# Fitting a nanobody to a phage tail protein

How does a binder grip a surface built largely from small side chains? This site on a bacterial phage tail protein is mostly loops rich in alanine, serine and threonine, with a few charged and leucine residues among them. Small side chains offer little to bury, so a partner must also make use of backbone and scattered polar groups.

The target sequence: MAAKNETLINGVQLTASAVALYTSPVNGAGTRVVAFTATNSSAGTETYTLHVVPSGGSADSTNVLVKAKSLITNEDDEPVAIINHLIPPGGTISVLASTTLTIAVRASGIEFT

The starting nanobody: QVQLQESGGGLVQAGGSLTLSCAVSGLTSSDALIGWFRQAPGKEREFVAAIEWEDGYTYYTDSVKGRFTISRDNAKNTVFLQMNSLKPEDTAVYYCAAEEPIDYESIEPPEKYDYWGQGTQVTVSS

Co-folded model of the target and the binder:
Amino acid sequence: MAAKNETLINGVQLTASAVALYTSPVNGAGTRVVAFTATNSSAGTETYTLHVVPSGGSADSTNVLVKAKSLITNEDDEPVAIINHLIPPGGTISVLASTTLTIAVRASGIEFT
Amino acid sequence: QVQLQESGGGLVQAGGSLTLSCAVSGLTSSDALIGWFRQAPGKEREFVAAIEWEDGYTYYTDSVKGRFTISRDNAKNTVFLQMNSLKPEDTAVYYCAAEEPIDYESIEPPEKYDYWGQGTQVTVSS
Repeated sequence: MAAKNETLINGVQLTASAVALYTSPVNGAGTRVVAFTATNSSAGTETYTLHVVPSGGSADSTNVLVKAKSLITNEDDEPVAIINHLIPPGGTISVLASTTLTIAVRASGIEFT
Repeated sequence: QVQLQESGGGLVQAGGSLTLSCAVSGLTSSDALIGWFRQAPGKEREFVAAIEWEDGYTYYTDSVKGRFTISRDNAKNTVFLQMNSLKPEDTAVYYCAAEEPIDYESIEPPEKYDYWGQGTQVTVSS
């Protein structure tokens, strides 16, 4: 089994719909999330919601890790719920914000093969 | 069946305010999303704002941030869109819509909402 350090999400601003920002390779052995940061650089308080979605699934109430977490202007968050979480092969990190283009996310971790 | 009825549209001067109402009936679960969309002439329906029926979490498109507020009246099964600092670009027919159950990948796309009201015209003059 090989392990490879990867940038999982290379910095992106969120939309108000959950978007799969990272998919663990379907032919791999999963991905361990090492770091995840959400940052609100907008002028007002916003929230983000974070899902780890199984292969073939959709973001819904059964797979939410962070629900509508409030960030004030210039606040960042490193949610413990996803740190060391395993993303199964074909699974996704899917994230949304309360207002489009207000919160940026970045993630890194280890892909196993 | 879920039924939605909009009211509160009208003509307003730029910089003015308007409150839209959406009366909601027939929901079969609390796991529902109520959204506002708008459609200007010659354009596609676009997402404006949405609210989770039970928990009250809200979502907005970036162009209305800080100007529009979506809310729900706990007592009357009504969703409101408070529109402040209106601009001519806000001129459109505004539609209330519902999605049941909530699909968080489908908050913004209009085609995923199962139920729609008839629309109410908002016109912002300069």

Numbering runs sequentially along each chain and follows no antibody scheme. All structures and binding changes here come from computer prediction, and none is measured.

In the starting model, the binder's CDR3 lies against the target loops around Ser17 and Ala59, while CDR2 meets target Lys67 and Leu96. Framework residues reach target Glu46 and the loop from Ser98 to Thr100. Each candidate mutates the running best, initially this starting nanobody.

## Tyr57 to Lys and Tyr104 to Phe

Does a candidate with Tyr57 to Lys and Tyr104 to Phe retain, exceed or fall short of the running best's binding? It is predicted to fall far short, with no reliable placement on the target.

Binder Tyr57, in CDR2, rests against target Lys67 and Ala68, and Tyr104, in CDR3, hydrogen-bonds to that same lysine. The pair brings a positive charge near Lys67 while removing a hydroxyl, and either could be costly.

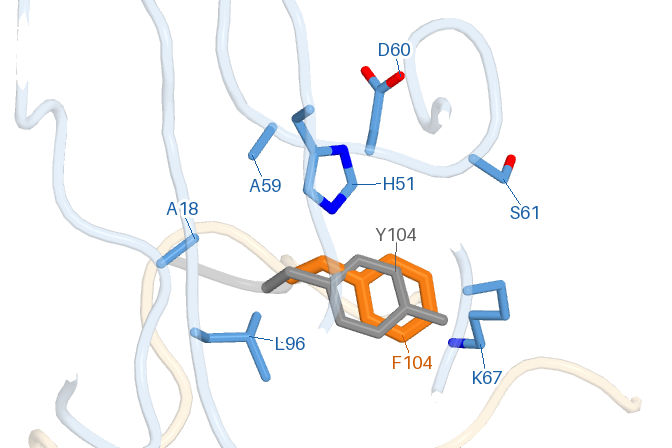
Tyr104 to Phe, overlaid on the earlier pose near target His51, Lys67 and Leu96, with the old side chain gray, the new one orange and target residues blue. In every panel, a dashed line is a polar contact in that particular model; the description keeps to bonds found in a majority of the models.

## Glu105 to Asp and Ile107 to Tyr

Do Glu105 to Asp and Ile107 to Tyr, both in CDR3, disrupt association with the target? Yes, severely in the prediction, which leaves the pose uncertain.

Binder Glu105 lies along target Ala18, Ser58 and Ala59 and hydrogen-bonds to the Ala59 backbone. Aspartate keeps the charge but may lack the reach. Tyrosine, meanwhile, may crowd the spot where binder Ile107 meets target Ala16.

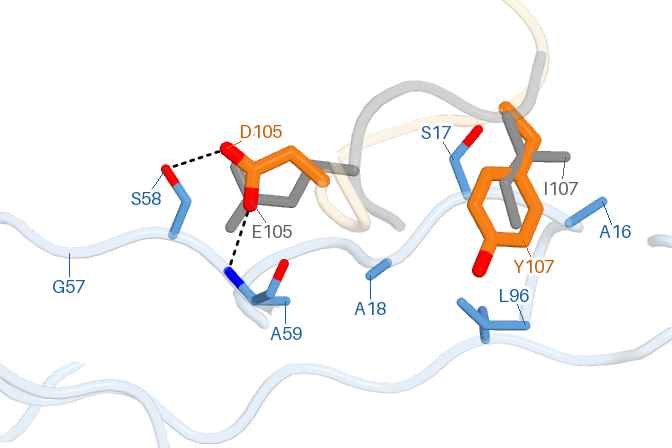
Glu105 to Asp and Ile107 to Tyr beside target Ala16, Ala18, Ser58 and Ala59.

## Glu52 to Ser, Tyr57 to Trp and Glu105 to Gln

Would Glu52 to Ser, Tyr57 to Trp and Glu105 to Gln be worth keeping? No, predicted binding declines sharply, and no dependable pose emerges.

Serine cannot make the salt bridge that binder Glu52, in CDR2, forms with target Lys67. Tryptophan enlarges the ring beside that lysine, and glutamine neutralizes binder position 105. The three effects cannot be separated.

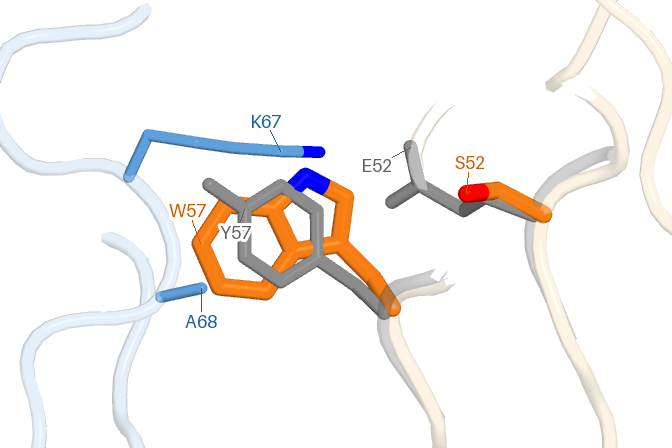
Tyr57 to Trp and Glu52 to Ser, overlaid on the earlier pose beside target Lys67 and Ala68.

## Tyr104 to Asp, Glu105 to Phe and Glu108 to Pro

How do Tyr104 to Asp, Glu105 to Phe and Glu108 to Pro compare with the running best? Modelled binding falls far short, without a trustworthy pose.

Binder Glu108 hydrogen-bonds to target Ala16 and Thr100, and through its backbone to Ser17. Proline lacks a backbone NH and restricts the loop's shape, while phenylalanine cannot replace the side-chain hydrogen bond of binder Glu105. Either might unsettle CDR3.

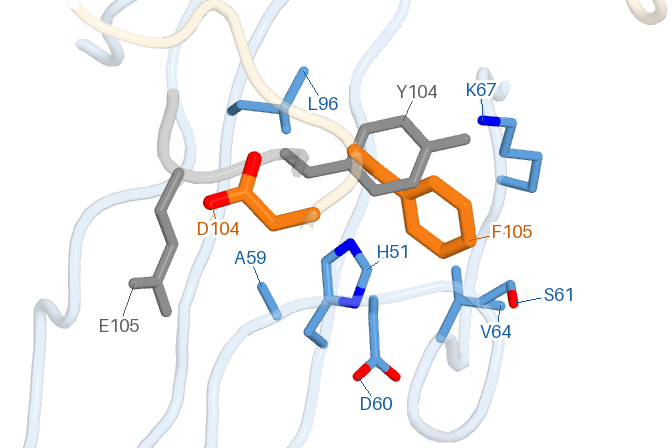
Glu105 to Phe and Tyr104 to Asp, overlaid on the earlier pose near target His51, Ala59 and Lys67.

## Tyr104 to Asp

Does Tyr104 to Asp alone disrupt association? No, predicted association is essentially unaffected, and the starting design remains the running best.

The tyrosine touches target His51, Ala59, Asp60 and Leu96. Aspartate loses the Asp60 contact but forms a salt bridge with Lys67 and hydrogen-bonds to His51. The backbone bond to target Ala18 survives, joined by another to Ala59. Polar bonds apparently compensate for the ring, which suggests that the previous loss depends on the other mutations.

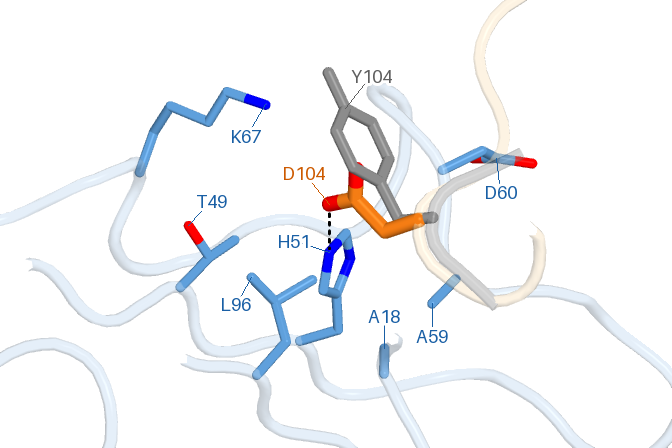
Tyr104 to Asp among target Ala18, His51, Ala59, Lys67 and Leu96.

## Tyr59 to Leu

Would Tyr59 to Leu be worth adopting? No, computed binding declines, and the pose becomes doubtful.

Binder Tyr59, in CDR2, leans on Leu96 in a target strand. Leucine is also hydrophobic, but it is shorter and branched, so the contact may depend on the reach and flat face of the ring.

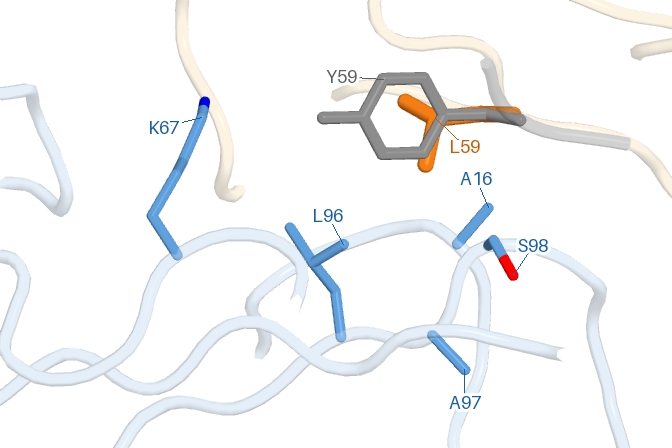
Tyr59 to Leu near target Ala16, Leu96 and Ser98.

## Glu52 to Gln, Glu105 to Tyr and Glu108 to Ser

Do Glu52 to Gln, Glu105 to Tyr and Glu108 to Ser match the running best? They are predicted to fall well below it, with no settled pose.

All three remove a carboxylate that bonds to the target. Glutamine preserves the size of binder Glu52 but cannot form its salt bridge to target Lys67. The loss may be cumulative.

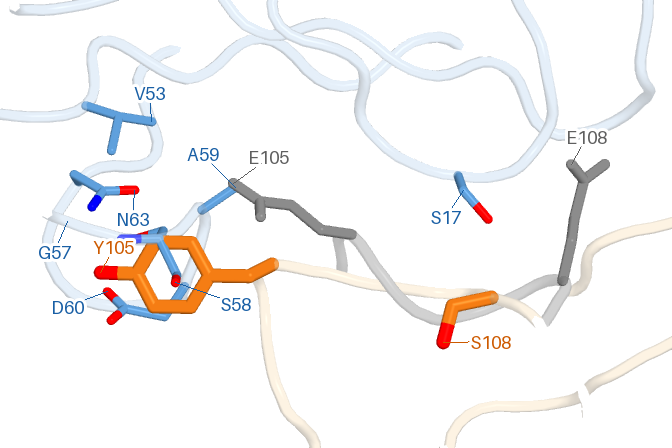
Glu105 to Tyr and Glu108 to Ser, overlaid on the earlier pose near target Ser17, Ser58 and Ala59.

## Glu99 to Lys and Glu108 to Leu

Do Glu99 to Lys and Glu108 to Leu disrupt association? No, predicted association is promoted, and this candidate becomes the running best.

Binder Leu108 gives up the glutamate's hydrogen bonds to target Ala16 and Thr100, but nestles against Ala16 and Ser17 and keeps the backbone bond to Ser17. Binder position 99, also in CDR3, makes no lasting target contact before or after. The gain could come from packing or from an indirect effect of the charge reversal.

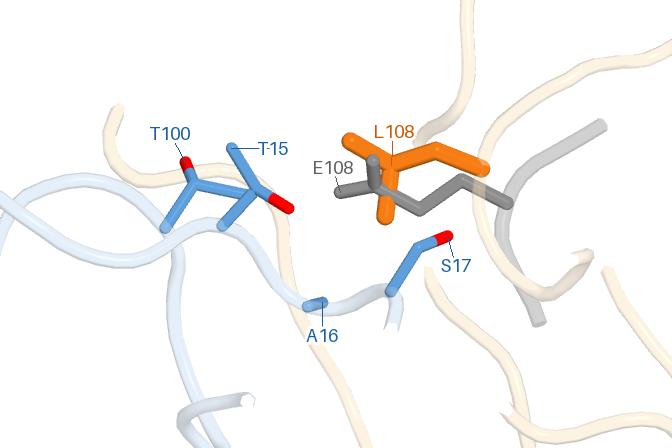
Glu108 to Leu beside target Ala16, Ser17 and Thr100.

## Tyr59 to Trp, Tyr104 to Phe and Leu108 to Val

Would Tyr59 to Trp, Tyr104 to Phe and Leu108 to Val be worth keeping? No, expected binding drops steeply, and the pose is unreliable.

Binder Tyr59 now touches target Ala16 as well as Leu96, and tryptophan may be too bulky there. Phenylalanine removes the hydroxyl available to target Lys67, and valine shortens the side chain lying against Ala16 and Ser17. Modest changes may add up.

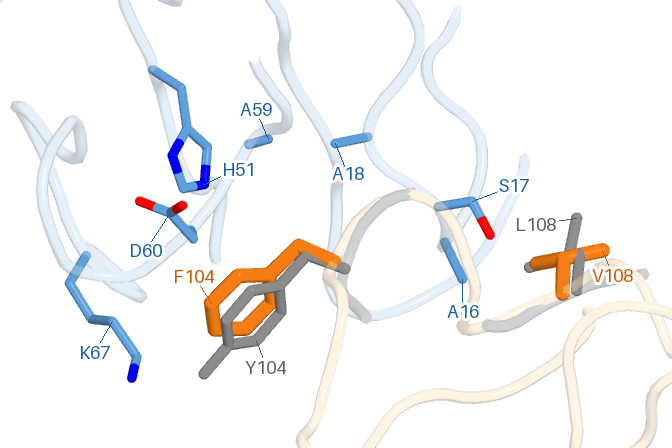
Tyr104 to Phe and Leu108 to Val near target Ala16, Ser17 and Lys67.

## Tyr57 to Met, Thr58 to His and Ile107 to Asn

Do Tyr57 to Met, Thr58 to His and Ile107 to Asn retain, exceed or fall short of the running best's binding? They fall short in the prediction.

Binder Met57 still touches target Ala68 but loses Lys67, while His58, like the threonine, only grazes target Ser98. Binder Asn107 trades packing against target Ala16 for a hydrogen bond to its backbone and contact with Ser17. The new contacts seem not to repay the lost nonpolar ones.

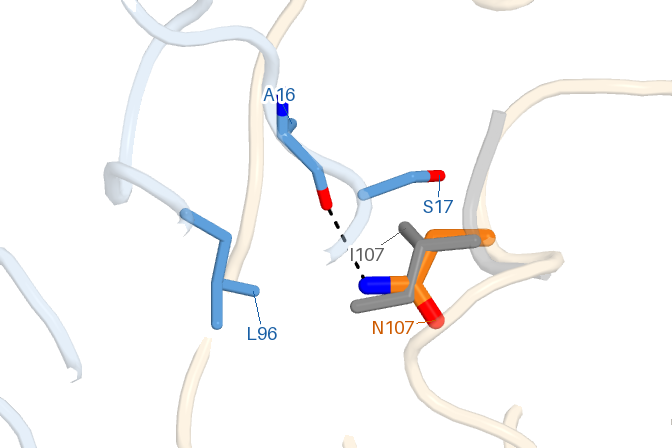
Ile107 to Asn beside target Ala16, Ser17 and Leu96.

## Ser106 to Leu, Leu108 to Asp and Lys112 to Glu

Do Ser106 to Leu, Leu108 to Asp and Lys112 to Glu, all in CDR3, disrupt association? No, modelled association strengthens, and all three pass into the new running best.

Binder Asp108 exchanges leucine's packing for a side-chain hydrogen bond to target Ser17, retaining the backbone bond. A short carboxylate plausibly suits this small polar neighbor. Binder position 106 still only brushes Ser17 and position 112 has no stable contact, yet either could contribute.

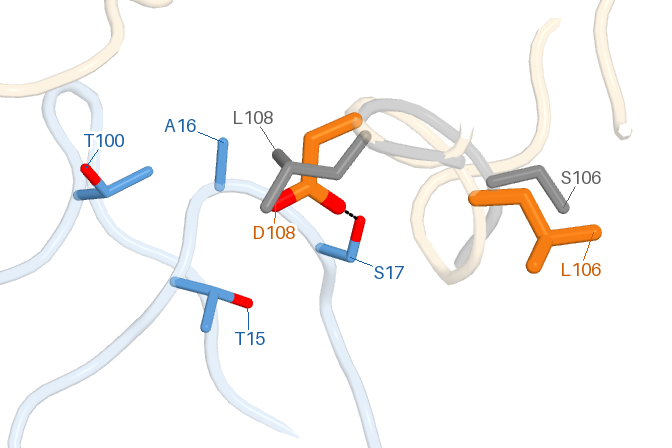
Leu108 to Asp and Ser106 to Leu near target Ala16, Ser17 and Thr100.

## Tyr57 to Arg, Thr58 to Gln and Tyr104 to Phe

Would Tyr57 to Arg, Thr58 to Gln and Tyr104 to Phe be worth adopting? No, predicted binding declines heavily, with no convincing pose.

As in the first candidate, a positive side chain arrives beside target Lys67 just as binder Tyr104 loses its hydroxyl. Repulsion and a missing hydrogen bond are both plausible causes. Binder Thr58 has little contact to lose.

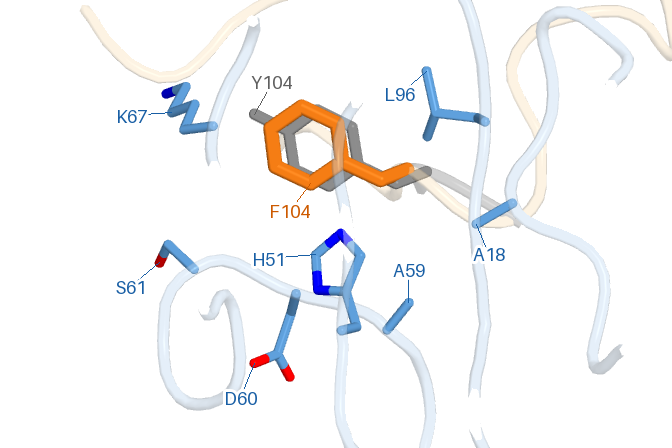
Tyr104 to Phe near target His51, Ala59, Lys67 and Leu96.

## Asp103 to Val

Does Asp103 to Val retain, exceed or fall short of the running best's binding? It is predicted to exceed it, and the valine is carried forward.

Binder Asp103, in CDR3, only skims target Ala59, and valine makes no persistent contact, so contacts do not explain the gain. Removing a charge or restricting the loop's shape might help.

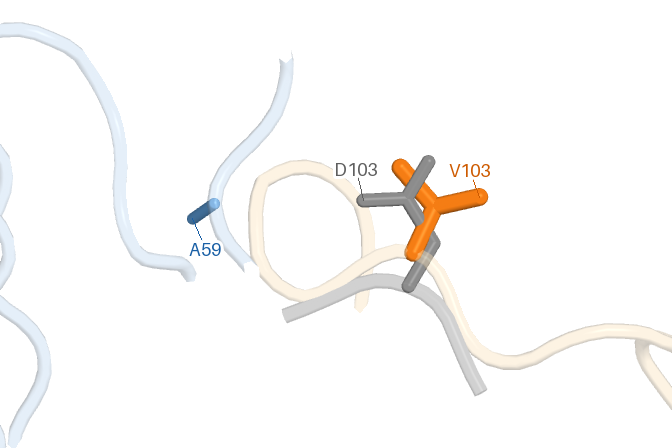
Asp103 to Val near target Ala59.

## Tyr59 to Gly, Glu105 to Leu and Ile107 to Val

Do Tyr59 to Gly, Glu105 to Leu and Ile107 to Val disrupt association? Yes, computed association suffers greatly, and the pose is unresolved.

Glycine removes the ring touching target Ala16 and Leu96, and valine trims the side chain against Ala16. Leucine cannot hydrogen-bond to the target Ala59 backbone as glutamate does. Several supports probably weaken together.

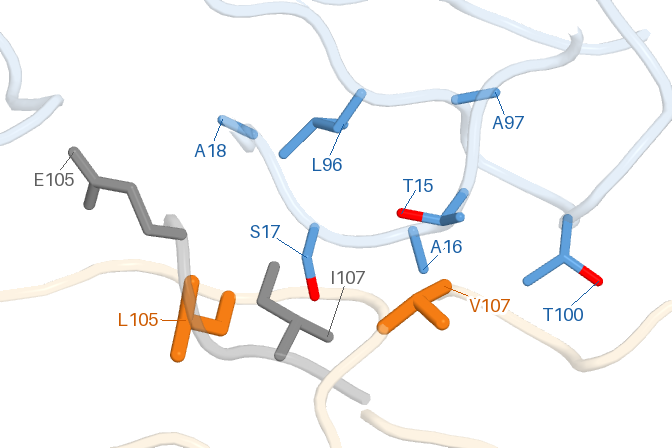
Glu105 to Leu and Ile107 to Val, overlaid on the earlier pose near target Ala16, Ser17 and Ala18.

## Glu105 to Ile

Would Glu105 to Ile alone be worth keeping? No, predicted binding falls sharply.

Isoleucine still touches target Ala59 but loses the hydrogen bonds to Ala59 and Ser17 and the packing against Ala18 and Ser58. The damage spreads: binder Tyr104 loses its backbone bond to target Ala18, and binder Tyr59 parts from target Ala16. The glutamate appears to hold its neighbors in place, consistent with the losses in every candidate that replaces it.

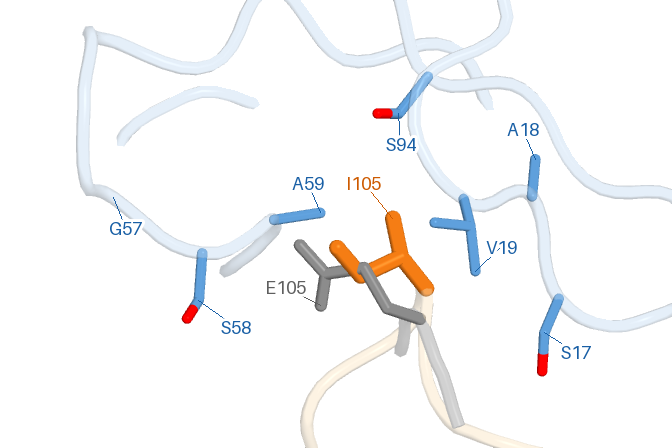
Glu105 to Ile among target Ser17, Ala18, Ser58 and Ala59.

## Tyr104 to Phe and Asp108 to Asn

How do Tyr104 to Phe and Asp108 to Asn compare with the running best? They are predicted to fall far short, leaving no credible pose.

Asparagine removes the charge beside target Ser17, although neutral leucine is tolerated there earlier. Phenylalanine at binder position 104 accompanies a large loss whenever it appears, but is never tested alone. Since Tyr104 shows no hydrogen bond to target Lys67 in this running best, the contacts leave the cause unclear.

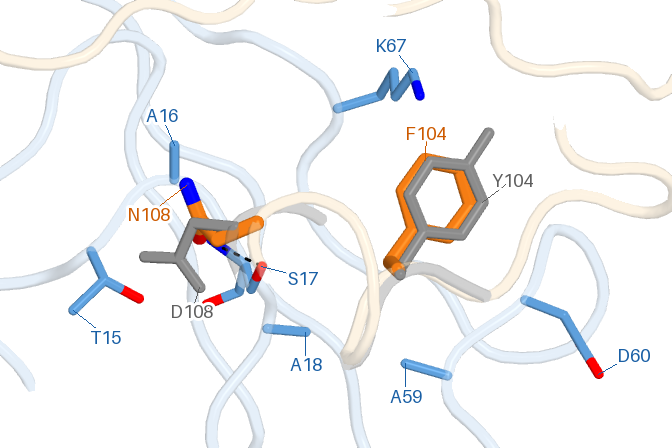
Tyr104 to Phe and Asp108 to Asn near target Ser17, Ala18, Ala59 and Lys67.

## What this target wants from a binder

The best design overall is the candidate that adds Asp103 to Val. Relative to the start, it also carries Glu99 to Lys, Ser106 to Leu, Glu108 to Asp and Lys112 to Glu. Its predicted binding is far better, and its interface is modelled with confidence.

The final sequence: QVQLQESGGGLVQAGGSLTLSCAVSGLTSSDALIGWFRQAPGKEREFVAAIEWEDGYTYYTDSVKGRFTISRDNAKNTVFLQMNSLKPEDTAVYYCAAKEPIVYELIDPPEEYDYWGQGTQVTVSS

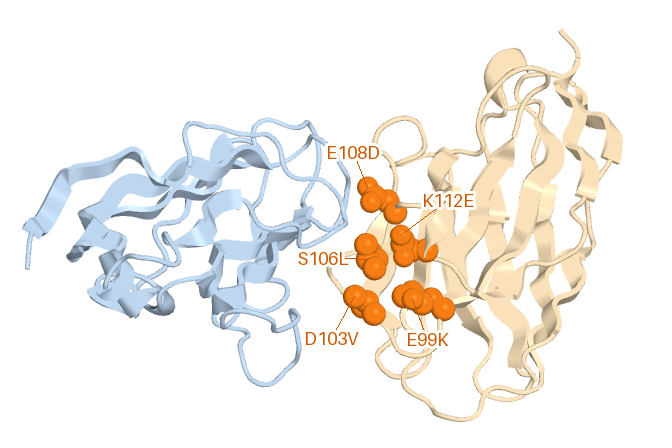
The final complex, with the target pale blue, the binder pale orange and side chains that differ from the start as orange spheres.

The predictions favor a CDR3 hydrogen-bonded to the target's small-residue loops, most clearly through binder Glu105 reaching the Ala59 backbone. Binder position 104 suits a side chain with a polar end, tyrosine or, in the starting design, aspartate. The best design keeps nonpolar Ile107 against target Ala16 and places Asp108 at target Ser17, where leucine also serves.

In CDR2, they favor the ring of binder Tyr59 on target Leu96 and, on evidence from combined mutations, acidic Glu52 and aromatic Tyr57 at target Lys67. The framework contacts go untested: binder Phe47 meets target Ala16, Tyr60 pairs its backbone with target Ser98 and Thr100, Asp62 reaches target Thr100 and Leu101, and Lys65 forms a salt bridge with target Glu46.

The predictions argue against replacing binder Glu105 or shrinking Tyr59 and, less certainly, against Phe104 or a positive charge at position 57. Every predicted gain comes from CDR3 mutations at position 108 or at positions with little target contact, with the main anchors left intact.